# Nanobody substitutions against a ParB/Sulfiredoxin domain

The starting design is a 112-residue nanobody (VHH) set against a ParB/Sulfiredoxin domain-containing protein from Actinomycetes, using a framework residue as well as all three CDRs. All structures and binding outcomes here are computed, and none has been tested by experiment.

Target sequence: MVARPGCSPAGQSERAGPWARRRWQQEPEEHDYPAAASYLSLIAPSEVVEATVSALRSAPINTHKAKDVLGASQLPLLPRDNKHVDHDLHKIAKNKPLSPVLIIRGHLTCGIPAQIADGYHRVCASYHVDENVNIPARIADYPR

Starting design: EVQLVESGGGLVQAGGSLRLSCVASGITISTSQVAWYRQPPGNERDWVATIIGKYTYYADSVKGRFTVSRDNAKNTLYLQMNSLEPEDTATYYCWDDDSNIWGQGTLVTVSS

In silico complex, binder last:
């Protein structure tokens, strides 16, 4: 079934919307990677975490709709009054850039959702503006 | 073509009120993220207030005194400014996020 590249059309990563340039940094902050490592250490041993974070650092930036990021991650949309979502919404309101999101790809046939290793609240804040907004992300595969 | 035109600025005494208007064309203001900024004389442009959907956000310095709103039928963004202080003296600009377009500004001068 998933043998063809056309099942995952290039359109998901093809176009940075009017959003990407004005609201997003071109690259994650350096402190985002230790944050991702901290998250991943809850679900993987240290050697795997280090390899995965290294893969994130070298991954290209791709864009995905906010609704698709949450859906693929099986995460709820946190409400606007969540303290961290509200903080990110204020950054958006002030036209301050957000850091791109760090994602670990899921595994469809194993039932493993994508993991937002860093940036869950930024995805939720962006979703509240427009569920179809493009979220720039670095995406790495989970080893094994 | 996107255009934003501000109006309503002028000279007002401290404690007074003004309402600024920003008329938009080429965009639909009801579906945009739109904001007010101001540039005090000799200073950098500062954020004032933003509308995102039905929610509003304000800089701390204006919270409680200023109200941002829009009239979708007139495609117009408003800034109601109450309890004006001399520190509010600035050229006020409206801004549209989708197009990254600024208006030409309207001058507000608050005298002591």
């Amino acid at each position: 079934m998933v043998a063809r590249p056309g099942c995952s059309p290039a359109g998901q990563s093809e176009r940075a919307g009017p959003w990407a340039r004005r609201r997003w940094q071109q690259e994650p902050e350096e402190h985002d990677y230790p944050a991702a490592a901290s998250y991943l250490s809850l679900i993987a041993p240290s050697e795997v975490v280090e390899a995965t974070v290294s893969a994130l650092r070298s991954a290209p930036i791709n864009t995905h709709k906010a609704k698709d990021v949450l859906g693929a991650s099986q995460l709820p949309l946190l409400p606007r009054d969540n303290k961290h979502v509200d903080h990110d919404l204020h950054k958006i309101a002030k036209n301050k850039p957000l850091s791109p999101v760090l994602i670990i790809r899921g595994h469809l046939t194993c039932g493993i959702p994508a993991q937002i290793a860093d940036g869950y609240h930024r995805v939720c804040a962006s979703y509240h503006v427009d569920e179809n907004v493009n979220i720039p992300a670095r995406i790495a595969d989970y080893p094994r | 073509e996107v255009q934003l035109v501000e109006s309503g600025g002028g000279l007002v005494q401290a404690g007074g009120s003004l309402r600024l208007s920003c008329v938009a064309s080429g965009i639909t203001i009801s579906t945009s993220q739109v904001a007010w900024y101001r540039q005090p004389p000799g200073n950098e442009r500062d954020w004032v207030a933003t509308i995102i959907g039905k929610y509003t956000y304000y800089a701390d310095s204006v919270k409680g005194r200023f109200t941002v709103s829009r009239d979708n039928a007139k495609n117009t963004l408003y800034l109601q400014m109450n309890s004006l202080e001399p520190e509010d003296t600035a050229t006020y600009y409206c801004w549209d996020d989708d197009s990254n377009i600024w208006g030409q500004g309207t001058l507000v001068t608050v005298s002591s």

Residues are numbered sequentially along each chain, with no antibody scheme.

Binder W47 (framework) and T50 (CDR2) hydrogen-bond to the backbone of target A93, on a helix. Q33 (CDR1) bonds to target R23 and the backbone of I92. The rest of CDR2 covers target R80, L89, H90, A93 and V129, while CDR3 meets R22, R23 and N95.

Each trial is compared with the parent sequence, meaning the best design up to that point.

## Trial 1: D97F

Binder D97, in CDR3, forms salt bridges with target R22 and R23 and a backbone hydrogen bond to R22. Changing it to phenylalanine enhances predicted binding.

F97 keeps the backbone bond and packs against target W19, R22, R23 and N95. Arginine offers a long stem and a flat tip, and covering these with a ring probably repays the loss of the salt bridges. D97F is carried forward.

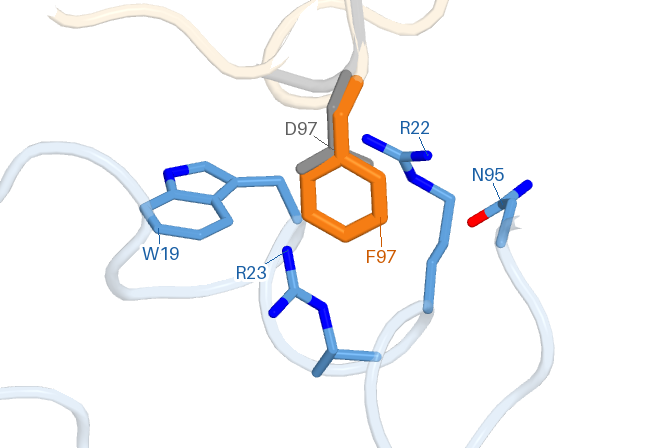
D97F near target W19, R22, R23 and N95, with the old side chain in gray, the new one in orange and target residues in blue. Throughout, dashed lines are the polar contacts of just the one model drawn; the text follows the consensus of the predictions, so the two can differ.

## Trial 2: T50D

Binder T50 rests on target A93 and hydrogen-bonds to its backbone. With aspartate here, predicted affinity is far lower than the parent's.

The variant cannot be placed reliably on the target. A likely cause is that aspartate brings a charge into a tight spot and cannot donate a hydrogen bond as threonine does.

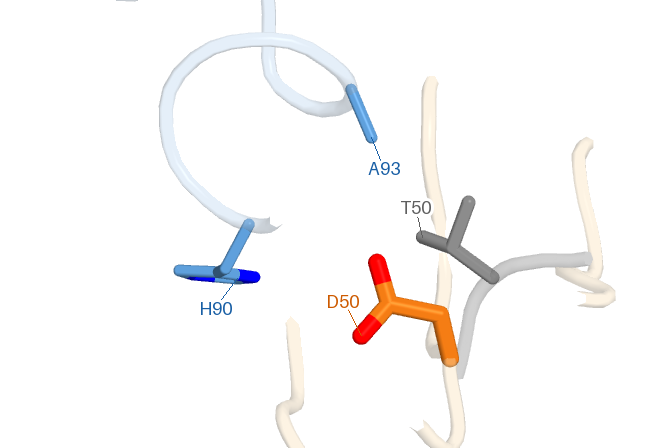
T50D near target H90 and A93.

## Trial 3: D98K

Binder D98, in CDR3, makes a backbone hydrogen bond to target R22. In the D98K variant, modelled recognition of the target is poorer.

The binder shifts, and K98 bonds through its backbone to target R21. Binder W95 and F97 also reach R21 and W102 meets W19, but F97 loses W19 and its bond to R22, and N100 leaves R22. A positive charge may be unwelcome beside this run of arginines.

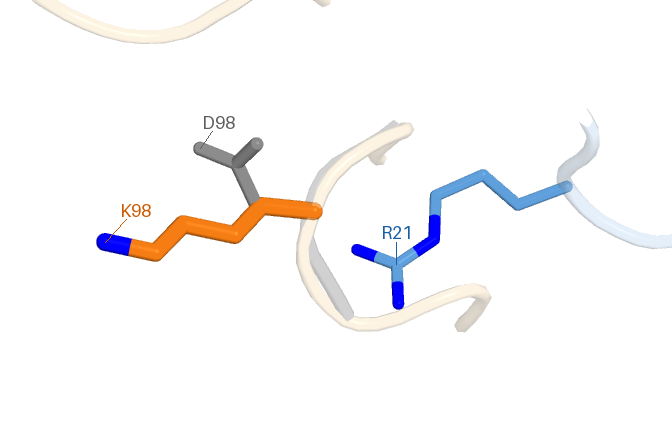
D98K near target R21, with the old binder overlaid on the new pose.

## Trial 4: Y55M and Y57L

In CDR2, binder Y55 touches only target R80, while Y57 lies across L89, H90 and A93. Introducing Y55M and Y57L is expected to raise binding.

M55 keeps R80 and adds target L89, H128 and V129, and L57 retains the tyrosine's partners. Binder W47 gains H90 as I52 leaves A93. Flexible, nonpolar methionine seems to reach further into this patch, though the two effects cannot be separated. Both substitutions join the parent sequence.

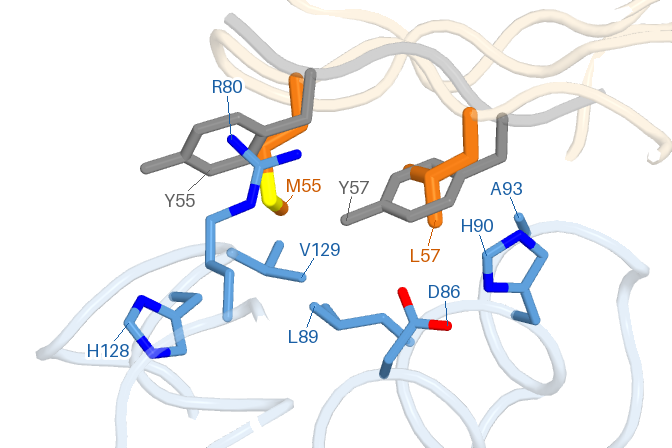
Y55M and Y57L near target R80, L89, H90, A93, H128 and V129.

## Trial 5: I52V

Binder I52, in CDR2, leans on target V129. Shortening it to valine leaves the predicted grip about as it was.

V52 still reaches V129, so the extra carbon of isoleucine appears dispensable. With no clear gain, the parent keeps I52.

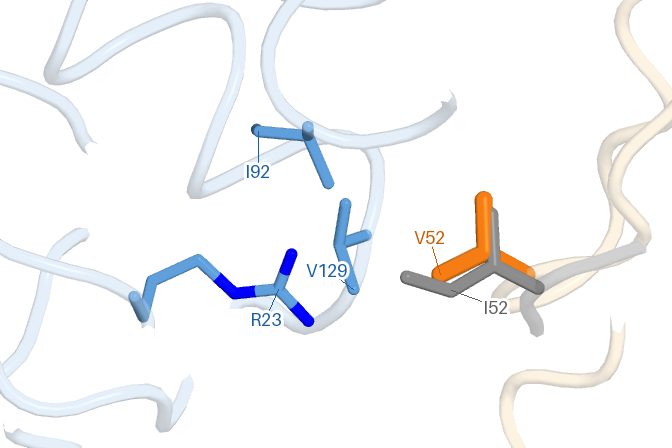
I52V near target R23, I92 and V129.

## Trial 6: G53A and L57F

Binder G53, in CDR2, has no consistent target contact, and L57 covers target L89, H90 and A93. Making G53A and L57F together enhances computed binding.

A53 grazes target H128 and V129, and F57 keeps leucine's partners. Binder Y37 loses a hydrogen bond to the K94 backbone, and W47 leaves H90. The ring may cover the helix more fully, or alanine may steady the loop. Both substitutions are carried forward.

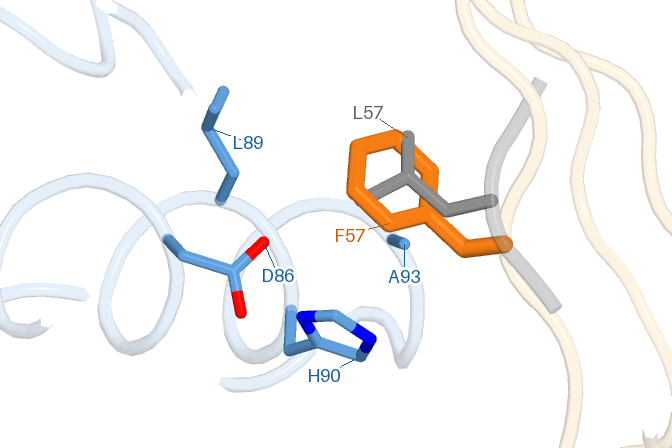
L57F near target D86, L89, H90 and A93.

## Trial 7: I52A

Binder I52 still sits against target V129. The I52A variant has lower predicted affinity than the parent sequence.

A52 makes no lasting contact. Since valine is tolerated, the position seems to need enough nonpolar length to reach V129.

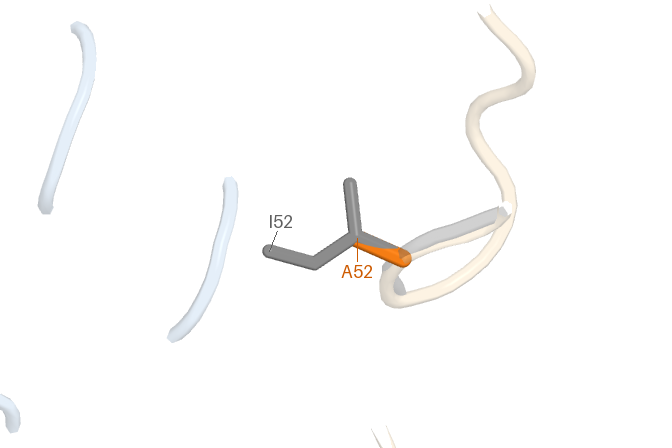
I52A, with the old binder overlaid on the new pose and no target residue close enough to draw.

## Trial 8: F97D and N100A

Binder F97 covers target R22, R23 and N95, with a backbone bond to R22, and N100 in CDR3 also touches R22. With F97D and N100A, modelled recognition is poorer.

D97 makes only a salt bridge to R23, and A100 just brushes target R21. This agrees with trial 1 that packing serves better than charge pairing here, although N100A may share the cost.

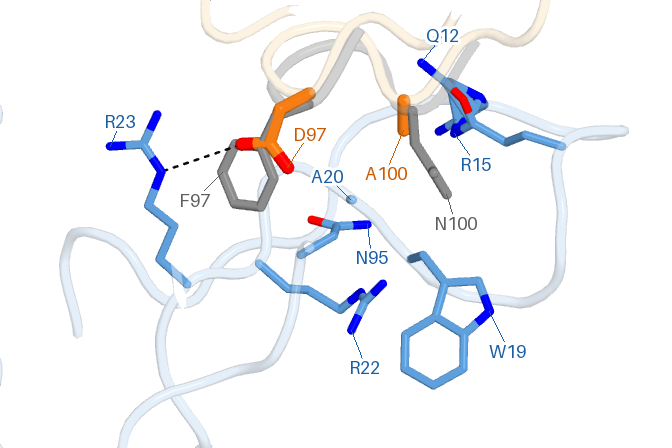
F97D and N100A near target W19, R22, R23 and N95, with the old binder overlaid on the new pose.

## Trial 9: F57I and N100V

Binder F57 spans target L89, H90 and A93, and N100 lies against R22. Introducing F57I and N100V is predicted to lower binding.

I57 keeps the same partners, but V100 has no regular contact and F97 lets go of R22. Binder W47 and the Y58 backbone gain H90, and F97 gains A93. These apparently fail to offset the release of R22 or the smaller side chain at 57.

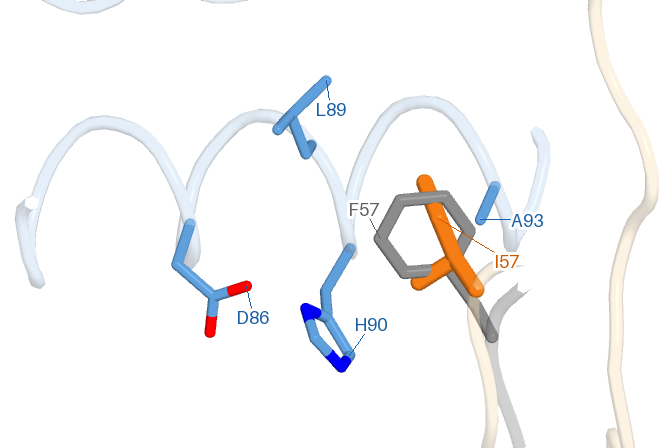
F57I near target D86, L89, H90 and A93.

## Trial 10: F57Y and N100L

The same binder pair, F57 on target L89, H90 and A93 and N100 on R22, becomes tyrosine and leucine. The predicted grip is greatly loosened.

Both new residues keep their predecessors' partners, yet F97 loses R22 and Q33 loses its bond to the target I92 backbone. The added hydroxyl or a disturbed CDR3 could be responsible, and the contacts do not settle which.

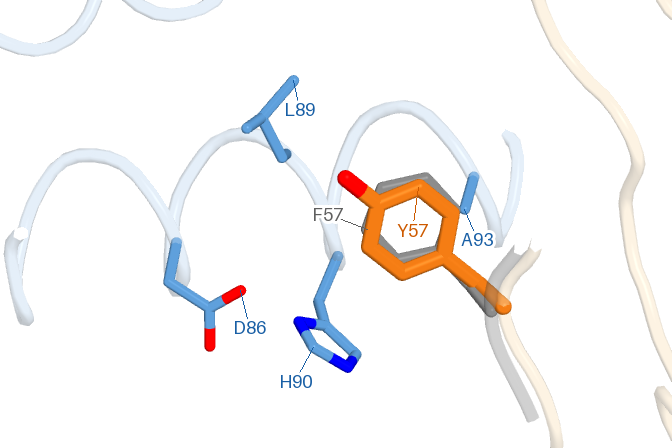
F57Y near target D86, L89, H90 and A93.

## Trial 11: Q33D and F57N

Binder Q33 hydrogen-bonds to target R23 and the I92 backbone, while F57 covers L89, H90 and A93. Q33D with F57N severely impairs computed binding.

No dependable binding arrangement emerges. Aspartate is shorter than glutamine and cannot donate to a backbone carbonyl, while asparagine offers little nonpolar surface. Either could unseat the binder.

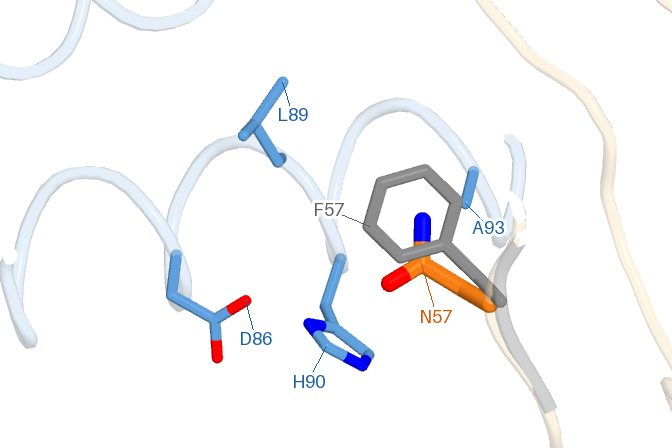
F57N near target D86, L89, H90 and A93, with the variant overlaid on the earlier design's pose.

## Trial 12: F97I

Binder F97 lies on target R22, R23 and N95 and bonds to R22 through its backbone. With isoleucine instead, expected affinity is lower.

The binder moves, and I97 retains only N95. N100 leaves R22, and W47 loses its bond to the target A93 backbone. Being hydrophobic is apparently not enough, as the arginines seem to suit a flat ring.

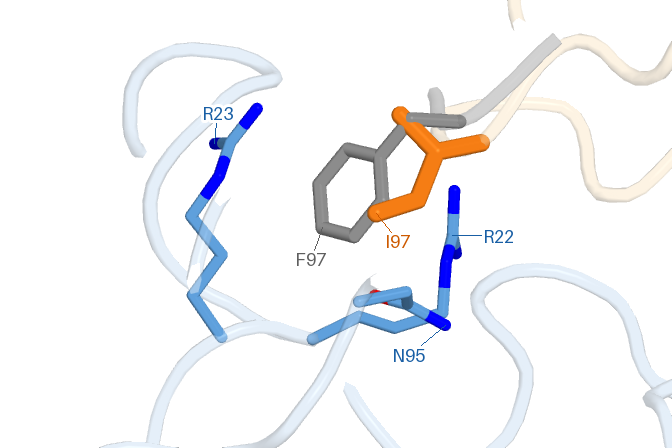
F97I near target R22, R23 and N95, with the old binder overlaid on the new pose.

## Trial 13: F57A and D98E

Binder F57 covers target L89, H90 and A93, whereas D98 now only grazes R22. In the variant with F57A and D98E, predicted recognition is far poorer.

E98 remains marginal, A57 scarcely reaches H90 and A93, and binder M55 loses target H128 and V129. Removing the ring is the likelier cause, since it may also brace M55, but that substitution is not tested alone.

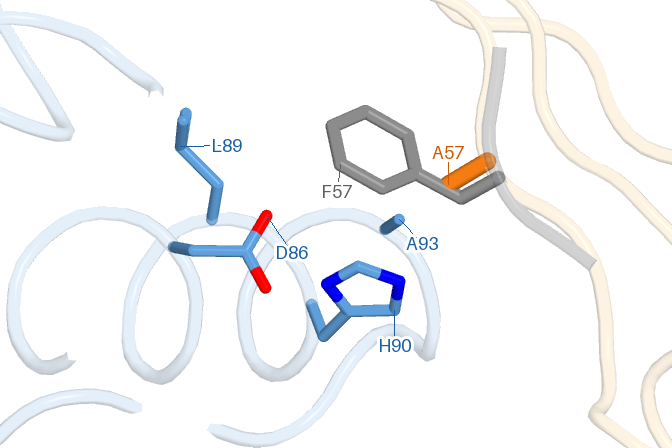
F57A near target D86, L89, H90 and A93.

## Trial 14: M55H and F97L

Binder M55 touches target R80, L89, H128 and V129, and F97 holds R22, R23 and N95. Introducing M55H and F97L is expected to lower binding sharply.

H55 contacts only R80, adding a hydrogen bond, and L97 keeps only N95. Binder I52 gains target I92 and A93, and the T56 backbone bonds to R80. These additions seem unable to replace the packing lost at both sites.

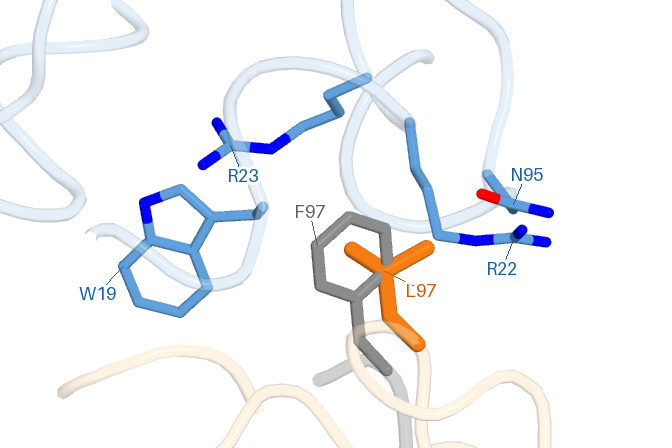
F97L near target W19, R22, R23 and N95.

## Trial 15: F57W

Binder F57 rests on target L89, H90 and A93. Enlarging it to tryptophan loosens the modelled grip.

W57 keeps those partners, but neighboring M55 loses target L89, H128 and V129. The larger ring probably crowds methionine out of its site.

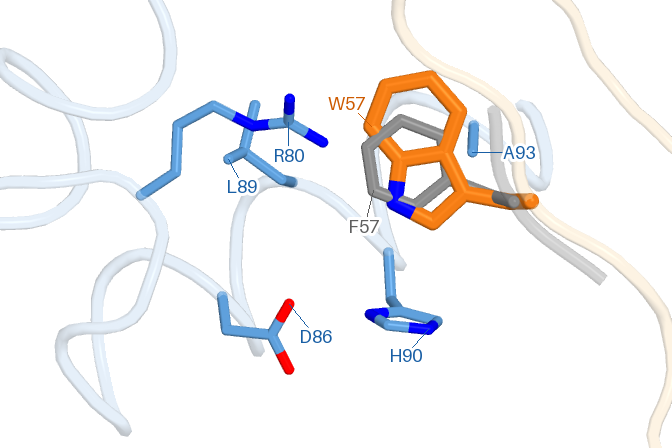
F57W near target R80, D86, L89, H90 and A93.

## Trial 16: I52Y and M55E

Binder I52 and M55 share target V129, and M55 also meets R80, L89 and H128. Changing them to tyrosine and glutamate strongly impairs predicted binding.

The binder finds no convincing position. Tyrosine may be too bulky, and glutamate may suit L89 and V129 poorly despite the nearby R80.

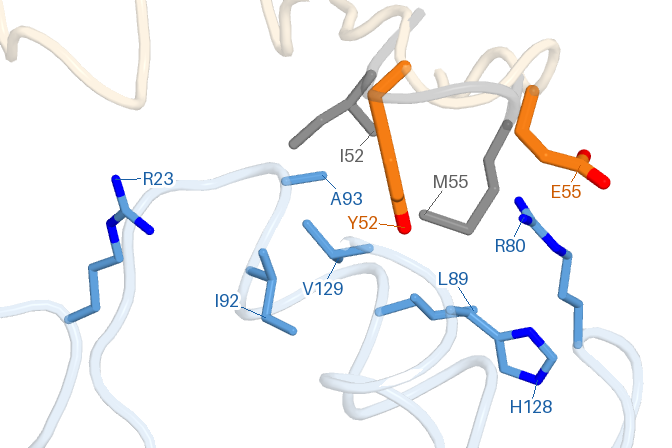
I52Y and M55E near target R80, L89, I92, A93, H128 and V129.

## Trial 17: T50V and F97W

Binder T50 packs and hydrogen-bonds at target A93, while F97 covers R22, R23 and N95 with a backbone bond to R22. With T50V and F97W, computed affinity is far lower.

V50 and W97 keep the packing, but both hydrogen bonds disappear. Binder N100 leaves R22, while I52 gains target I92 and A93. The missing threonine hydroxyl and the oversized ring are both plausible causes.

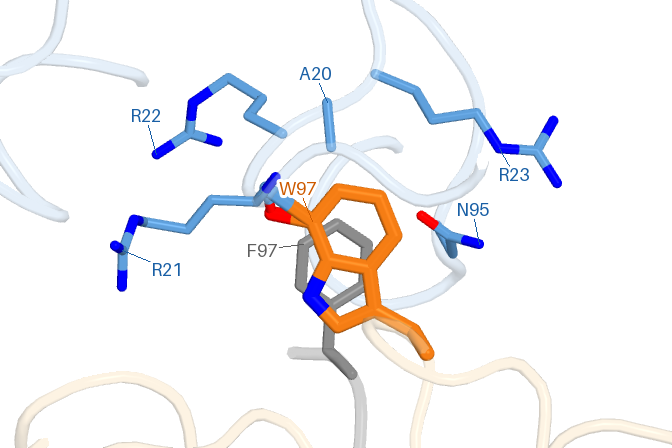
F97W near target A20, R21, R22, R23 and N95.

## The final design

The best design comes from trial 6 and differs from the start by G53A, Y55M, Y57F and D97F. Its interface is modelled with confidence, and it is predicted to bind far better than the starting design.

Final sequence: EVQLVESGGGLVQAGGSLRLSCVASGITISTSQVAWYRQPPGNERDWVATIIAKMTFYADSVKGRFTVSRDNAKNTLYLQMNSLEPEDTATYYCWDFDSNIWGQGTLVTVSS

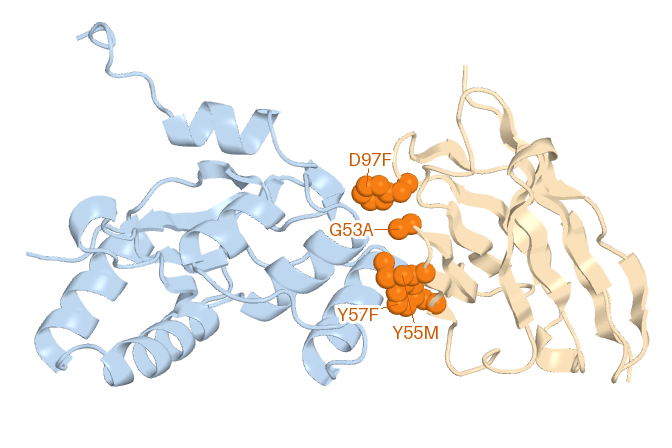
The final complex, with the target in pale blue, the binder in pale orange and side chains that differ from the start as orange spheres.

## What this target wants from a binder

The predictions favor keeping binder Q33, W47 and T50, which hydrogen-bond to the target backbone at I92 and A93. Around them, CDR2 does best with fitted nonpolar side chains: isoleucine or valine at 52 for target V129, methionine at 55 for R80, L89, H128 and V129, and phenylalanine at 57 for L89, H90 and A93. The support for M55 and A53 comes only from paired substitutions.

In CDR3, the predictions favor phenylalanine at 97 over aspartate or isoleucine for covering target R22, R23 and N95. Binder W95 stays on target N95, and N100 is best left beside R22, though it is never varied alone.

The models argue against aspartate at 50, alanine at 52, tryptophan at 57 and lysine at 98. Paired trials also caution against polar or charged residues at 55 and very small ones at 57. Although the site is rich in arginine, no added acidic residue yields a design with better predicted binding.